Q: The target, a DUF6894 domain-containing protein from Hyphomicrobiales, has a single tryptophan, and it sits on a helix at the binding site.

The target sequence, possibly one domain of the protein, is MPRYYFNTRLDDELIADPDGEELRDPDRAWEVARAMIRELLKTEGGGDALLSAIIEVTDDEGEIVLEFPFAEAILDMPDESTTRH

The starting design, a 73-residue minibinder, is SQRELEAELRRNKKKYIEALSRFRKQIDKFLSLVAAGAPEEDIEEAAREVERLRAEYMRAFARYVEAFRAVMQ

The two are predicted to dock like this:
């Protein structure tokens, strides 16, 4: 399976993922990136500066496989006042 | 053919990146309007556009994943 690296870009800084994760396709990588961001927002409090950050997912050759904006994870969060199941 | 599938993958990846770029720009516009204290009507319009562009880039991503899987098989 391809190995994907989940790097965080905030402003002009890139925080590289040294380990990566073996995943079958970009759809799996999308789900991992979504989960990573949601966890970070729980622990970091979700300031406005984070809304401009992204996860850059790369393969072993350094090619970008997908980009996942932090804003997407925020928009995907449940709204307790309007979308209660 | 494999060559045709790889061309399709490249095309769909490009479309996904372009759609995502439009979504990110609209997010910046929305946040700018909020920070500036723009009229509520303008903020609501920008938010609707955010949702429309989100739907577009997510559809583009789905097509990209389909093209990727086709190359693998």
């Amino acid at each position: 399976m391809p190995r994907y690296y989940f790097n965080t870009r905030l402003d002009d800084e890139l925080i590289a993922d040294p380990d990566g994760e073996e995943l079958r396709d970009p759809d799996r990588a999308w789900e991992v990136a979504r989960a990573m961001i949601r966890e970070l927002l729980k622990t970091e409090g979700g300031g406005d500066a984070l809304l401009s950050a992204i996860i850059e997912v790369t393969d072993d050759e350094g090619e970008i496989v997908l980009e996942f904006p932090f804003a997407e994870a925020i928009l995907d969060m449940p709204d307790e006042s309007t979308t209660r199941h | 053919s494999q060559r045709e599938l790889e061309a399709e993958l490249r095309r769909n990846k490009k479309k996904y990146i372009e759609a995502l770029s439009r979504f990110r720009k609209q997010i910046d516009k929305f946040l700018s309007l909020v920070a500036a204290g723009a009229p509520e009507e303008d903020i609501e319009e920008a938010a609707r556009e955010v949702e429309r562009l989100r739907a577009e880039y997510m559809r583009a991503f789905a097509r990209y994943v389909e093209a990727f899987r086709a190359v693998m098989q």

How do they meet?

A: Every structure and outcome here is computed, with nothing measured in an assay. The binder's second helix lies against that tryptophan, W30, and reaches the target's acidic D25, D27 and E72. Its first helix runs along the target strand bearing L66, E67 and P69. Each variant is built on the best design so far, the template, and compared with it.

Q: Does binding survive L31E intact?

A: No, it is predicted to weaken. On the binder's first helix, L31 rests against target L51, whereas the glutamate variant has no reliable pose. A charge probably makes a poor partner for leucine. L31 stays.

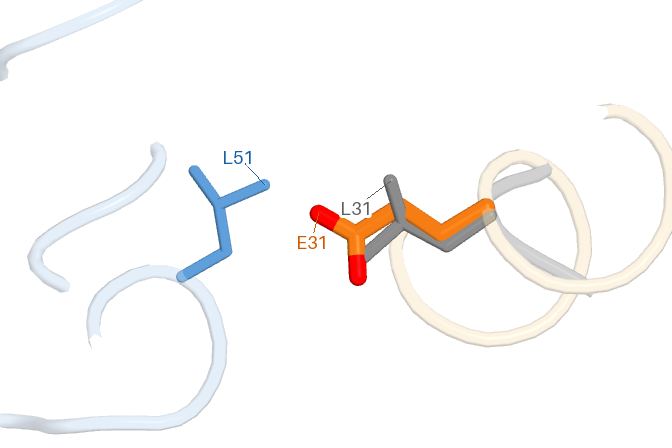
L31E laid onto the template's pose near target L51, with the old side chain gray, the new one orange and the target blue. The close-ups each come from a single predicted structure, whose polar contacts are dashed; the text counts only contacts that most of the models share.

Q: Would ordering F61Y give me a better binder?

A: No, a far worse one, by prediction. F61, on the second helix, nestles among target P26, D27, W30 and L66. The tyrosine variant cannot be placed confidently, perhaps because its hydroxyl would be buried without a partner. The template keeps F61.

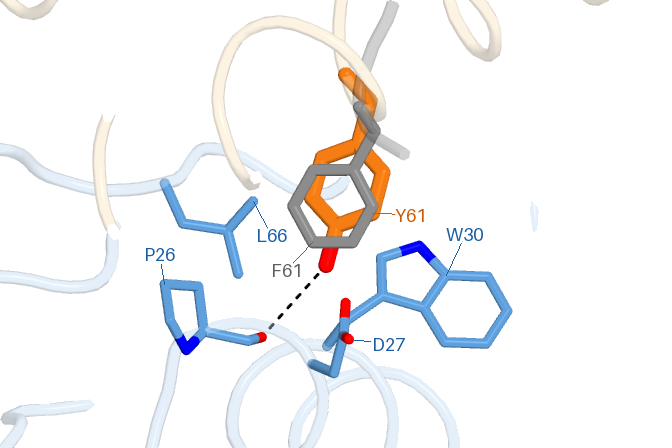
F61Y among target P26, D27, W30 and L66.

Q: Is F23L a favourable change?

A: No, it is predicted to be strongly unfavourable. The first helix's F23 lies against target P69 and L75, and with leucine the binding arrangement becomes uncertain. The smaller side chain may fail to span that nonpolar surface, and it is not kept.

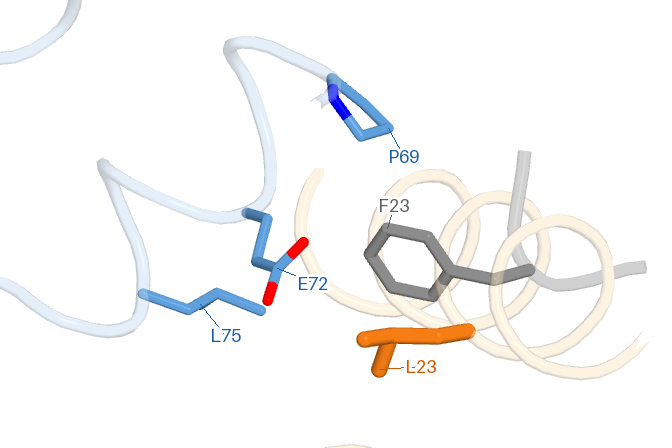
F23L beside target P69, E72 and L75.

Q: Does the variant with F61W and R69M gain or lose affinity?

A: It loses predicted affinity and is set aside. Tryptophan enlarges the ring beside target W30, while methionine removes the charge that lets R69, late in the second helix, form salt bridges with target D25 and D27. No dependable pose emerges, and neither substitution can be blamed alone.

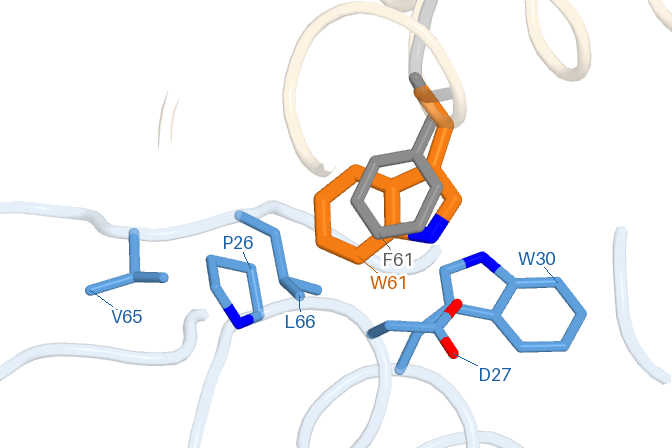
F61W laid onto the template's pose, with target P26, D27, W30, V65 and L66.

Q: Where does F61H stand relative to the template?

A: Far behind in modelled binding, with no clear placement on the target. Histidine is smaller and more polar than phenylalanine, so it probably fills the space by target W30 and L66 poorly. F61 remains.

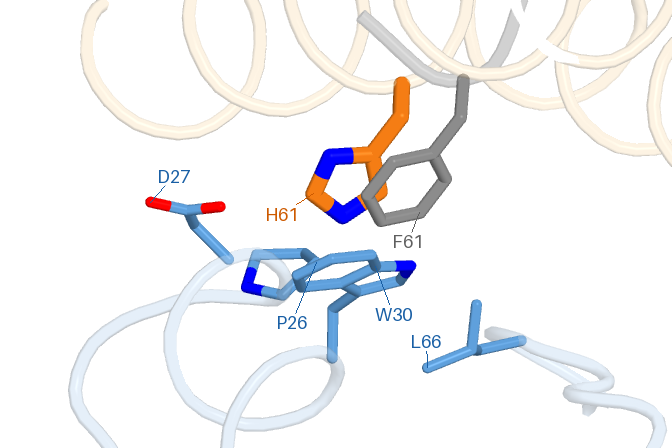
F61H among target P26, D27, W30 and L66.

Q: Does Y64M reduce affinity?

A: Yes, the predicted drop is large, so Y64 stays. This second-helix tyrosine contacts target P26 and V65 and hydrogen-bonds to the latter's backbone. The variant's pose is unresolved, but methionine has neither ring nor hydroxyl, and either loss could matter.

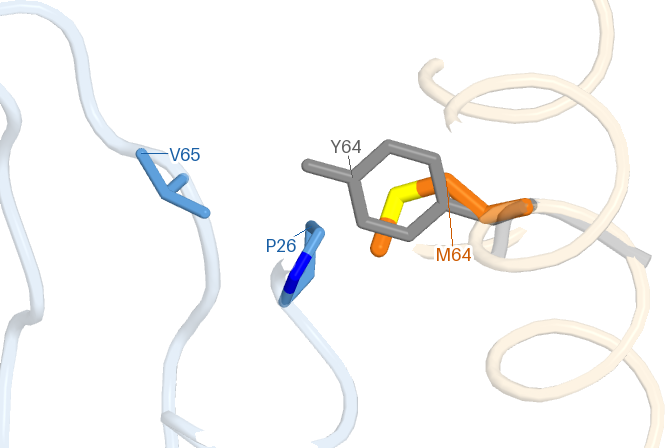
Y64M laid onto the template's pose, near target P26 and V65.

Q: Does binding hold up under L20F?

A: No, it weakens in the prediction. L20, on the first helix, fits against target E67 and P69. Phenylalanine may be too bulky against that strand, though there is no trustworthy pose to confirm it. Leucine is retained.

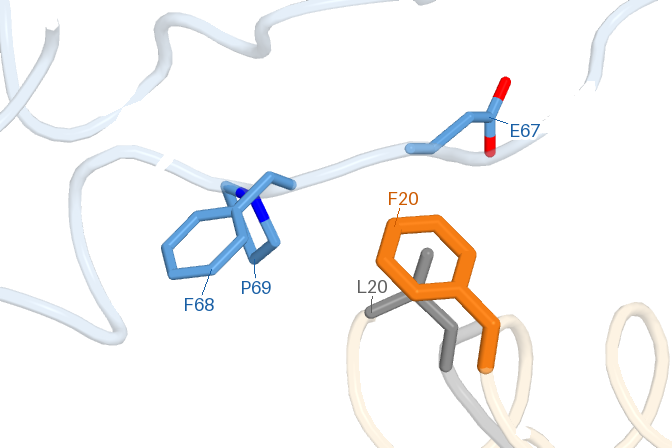
L20F beside target E67, F68 and P69.

Q: Would F68H get me a better binder than I have now?

A: No, an equivalent one is expected, and the template stands. Near the end of the second helix, histidine touches target D25 and P26 as phenylalanine does, suggesting that either ring serves. Elsewhere, binder F23 picks up target A71, while binder F61 loses target P26 and D27.

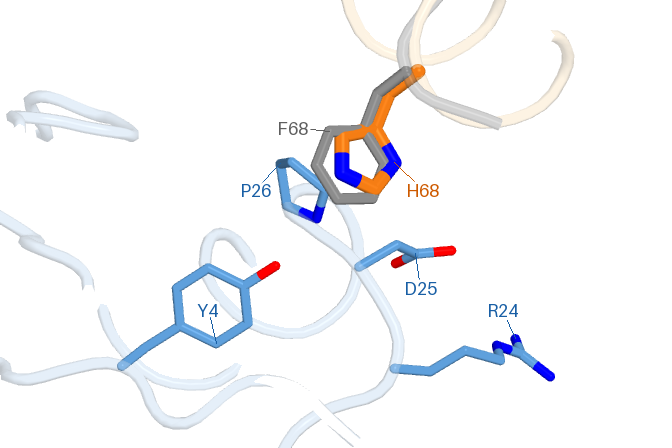
F68H with target Y4, R24, D25 and P26.

Q: Could you say whether I17F is favourable for binding?

A: Yes, strongly favourable in the prediction. I17, on the first helix, has no consistent target contact, but phenylalanine reaches target I64, V65, L66 and E67. Its broad ring plausibly covers strand surface that isoleucine misses. Meanwhile binder F23 trades target P69 and L75 for E72, and binder R54 leaves target L75. I17F joins the template.

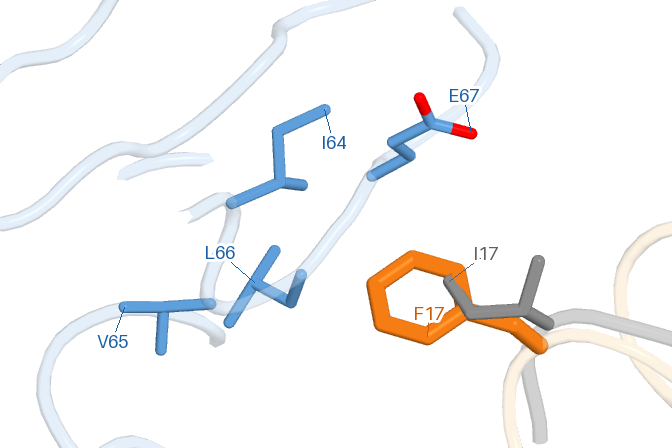
I17F alongside target I64, V65, L66 and E67.

Q: On this template, does F61Y gain or lose affinity?

A: It again loses heavily in predicted affinity, and no convincing pose replaces the packing of F61 around target W30. The hydroxyl appears unwelcome even with binder F17 present, so F61 is kept.

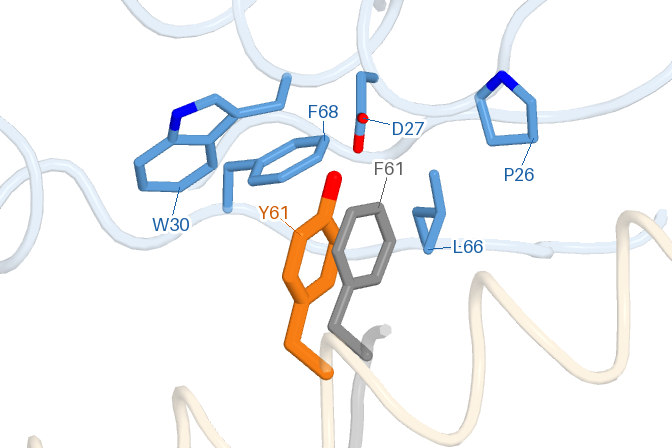
F61Y among target P26, D27, W30, L66 and F68.

Q: Where does R54H stand against the template?

A: Far ahead in computed binding. From the second helix, R54 forms salt bridges with target E72 and D76. Histidine instead lies against E72 and hydrogen-bonds to it, and binder Y57 gains a hydrogen bond to the same glutamate. A compact polar ring may suit this spot better than a long, flexible charge. H54 is carried forward.

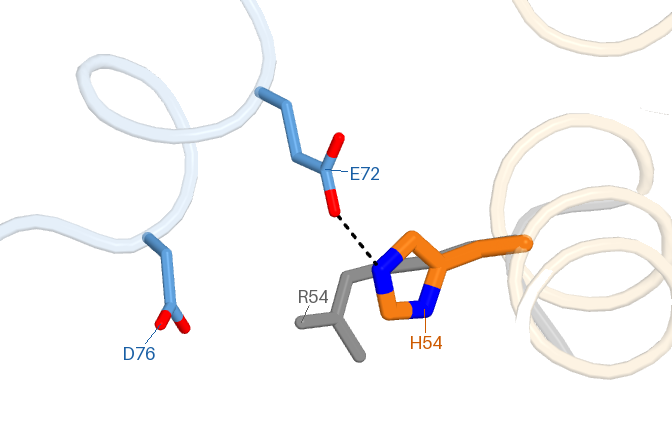
R54H beside target E72 and D76.

Q: Does R69Y lower affinity?

A: Yes, sharply, according to the prediction. Tyrosine touches and hydrogen-bonds to target D25, but the salt bridges to D25 and D27 vanish. Binder R24 also loses a salt bridge to target E67, and binder Y64 loses target P26. The acidic pair seems to want a positive partner, and R69 stays.

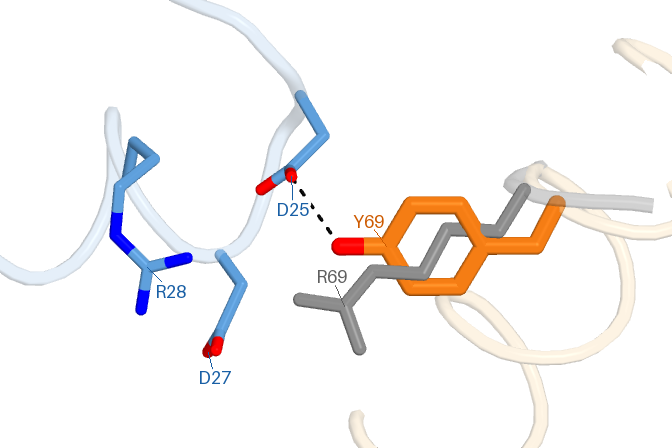
R69Y near target D25, D27 and R28.

Q: Does binding survive F17Y intact?

A: No, modelled binding weakens greatly. Tyrosine exchanges the packing along target I64 through E67 for a hydrogen bond to the I64 backbone. Binder F23, V50 and H54 gain contact with target L75, evidently without compensating. The hydroxyl may draw the ring off the strand. F17 remains.

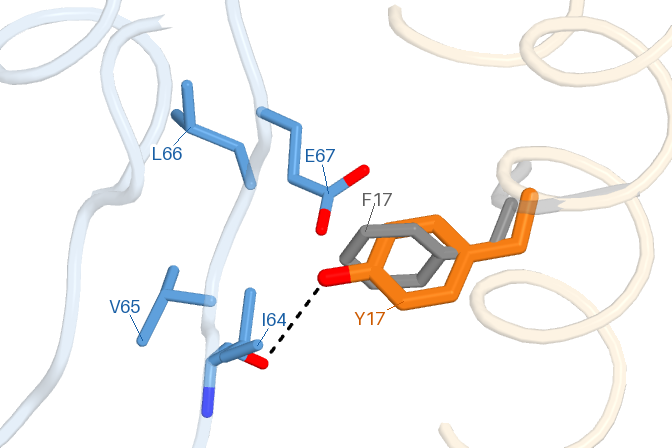
F17Y alongside target I64, V65, L66 and E67.

Q: Would ordering H54R with E66D give me a better binder?

A: No, a far worse one is predicted, and neither is kept. Arginine restores salt bridges to target E72 and D76 in place of histidine's hydrogen bond. Binder position 66, on the second helix, has no lasting target contact either way. The earlier R54H result points toward the reversal, though E66D may contribute.

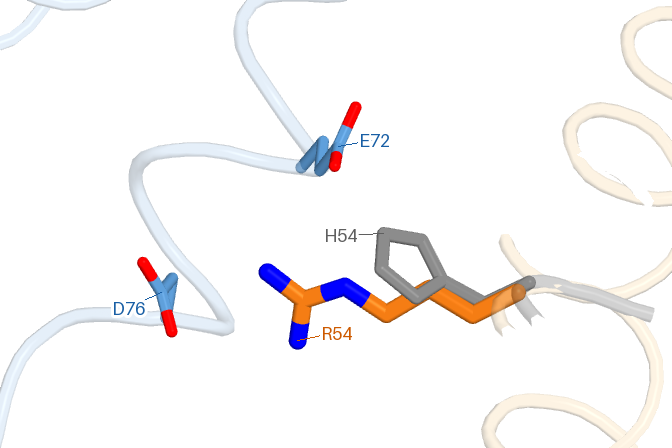
H54R beside target E72 and D76.

Q: Is R69K a favourable substitution?

A: No, it is computed to be unfavourable. Lysine keeps the charge but only grazes target D25, where arginine bridges D25 and D27. Arginine's reach and forked tip probably matter too, and the template retains it.

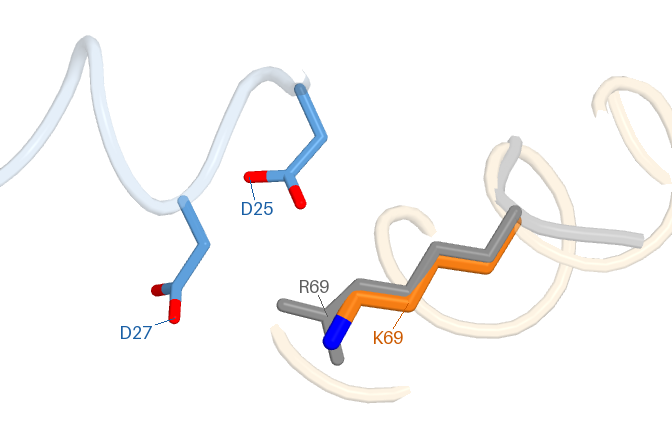
R69K near target D25 and D27.

Q: Tell me whether K13W with F17I gains or loses affinity.

A: It loses a great deal of predicted affinity and is dropped. The pair removes first-helix K13, which hydrogen-bonds to the backbone of target I64, and the F17 ring along the strand. The pose is left in doubt. Undoing I17F is a likely cost, but tryptophan's share is unknown.

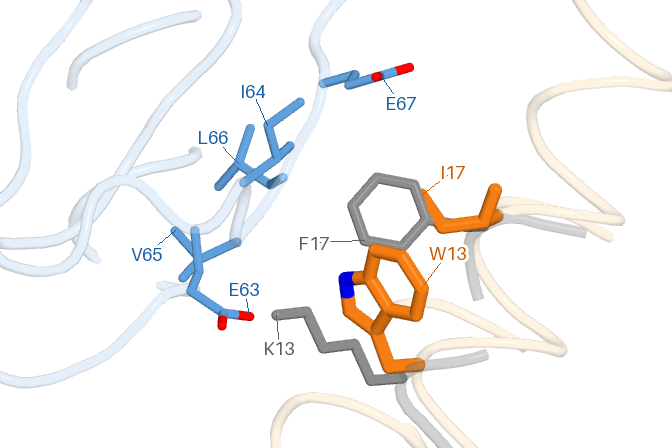
K13W and F17I with target E63, I64, V65, L66 and E67.

Q: Where does I27L with Y57K stand?

A: Ahead of the template in predicted binding, so both are carried forward. On the first helix, I27 contacts target A71 and L75, while leucine contacts P69 and A71. On the second, lysine replaces tyrosine's hydrogen bonds to target W30 and E72 with a salt bridge to E72. Binder Y16 loses its hydrogen bond to the target E67 backbone, and binder L20 and L31 lose target P69 and L51 respectively. The new packing, the charge pair or both could explain the gain.

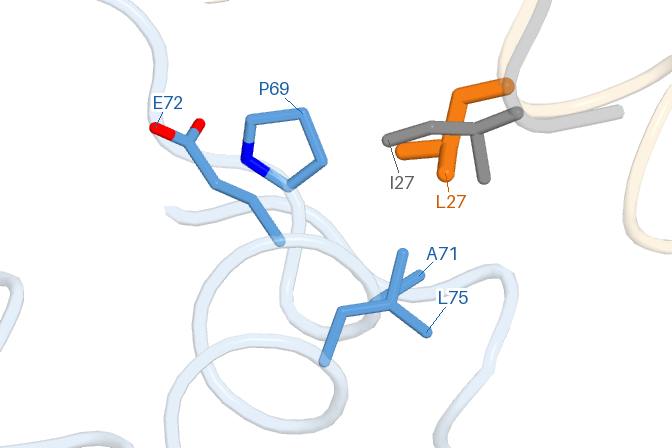
I27L beside target P69, A71, E72 and L75.

Q: Does K13L with R69H reduce affinity?

A: Yes, predicted affinity falls, and the template is unchanged. Leucine touches target V65 but gives up the hydrogen bond to the I64 backbone. Histidine contacts and hydrogen-bonds to target D25 without arginine's salt bridges, while binder Y16 regains its bond to the target E67 backbone. Losing R69 fits the earlier pattern, but the two effects cannot be separated.

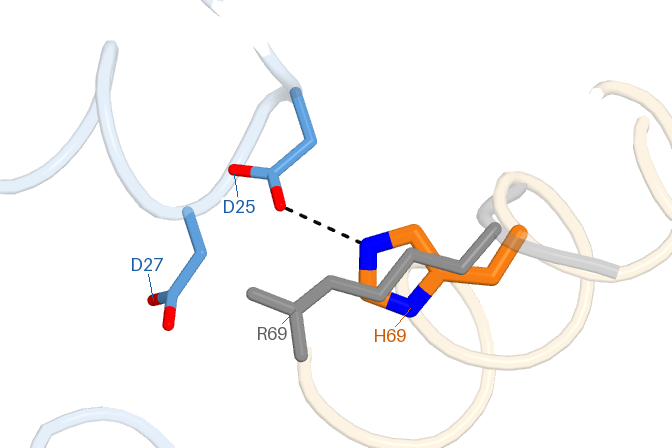
R69H near target D25 and D27.

Q: Which design is best overall?

A: The one carrying I17F, I27L, R54H and Y57K, which has a confidently modelled interface and is predicted to bind far better than the start.

Its sequence is SQRELEAELRRNKKKYFEALSRFRKQLDKFLSLVAAGAPEEDIEEAAREVERLHAEKMRAFARYVEAFRAVMQ

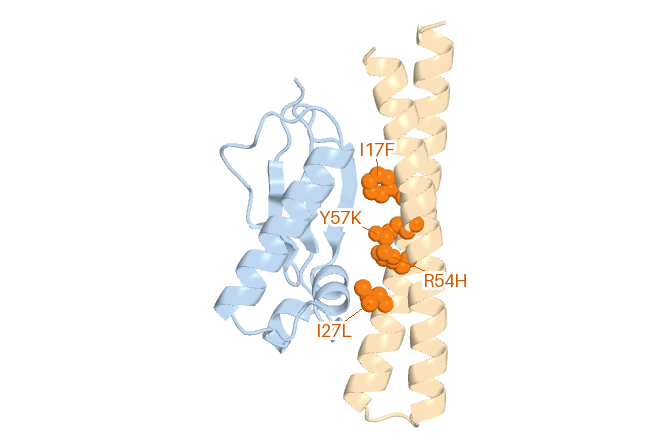
The whole final complex, with the target pale blue, the binder pale orange and the side chains that differ from the start as orange spheres.

Q: What does this target want from a binder?

A: The predictions favour phenylalanine at binder position 61, against target P26, W30 and L66, and at 17, along target I64 through E67. They also prefer binder F23 to leucine, and binder Y64, with its bond to the target V65 backbone, to methionine.

Around that aromatic core, they favour specific partners for the target's acids: binder R69 for D25 and D27, and binder H54 for E72. Binder L27 and K57 are supported only as a pair, and binder position 68 accepts phenylalanine or histidine.

In the binder, the predictions argue against a hydroxyl on the ring at 17 or 61, histidine at 61, a bulky ring at 20, an acid at 31, arginine at 54, and replacing R69, even with a lysine of the same charge.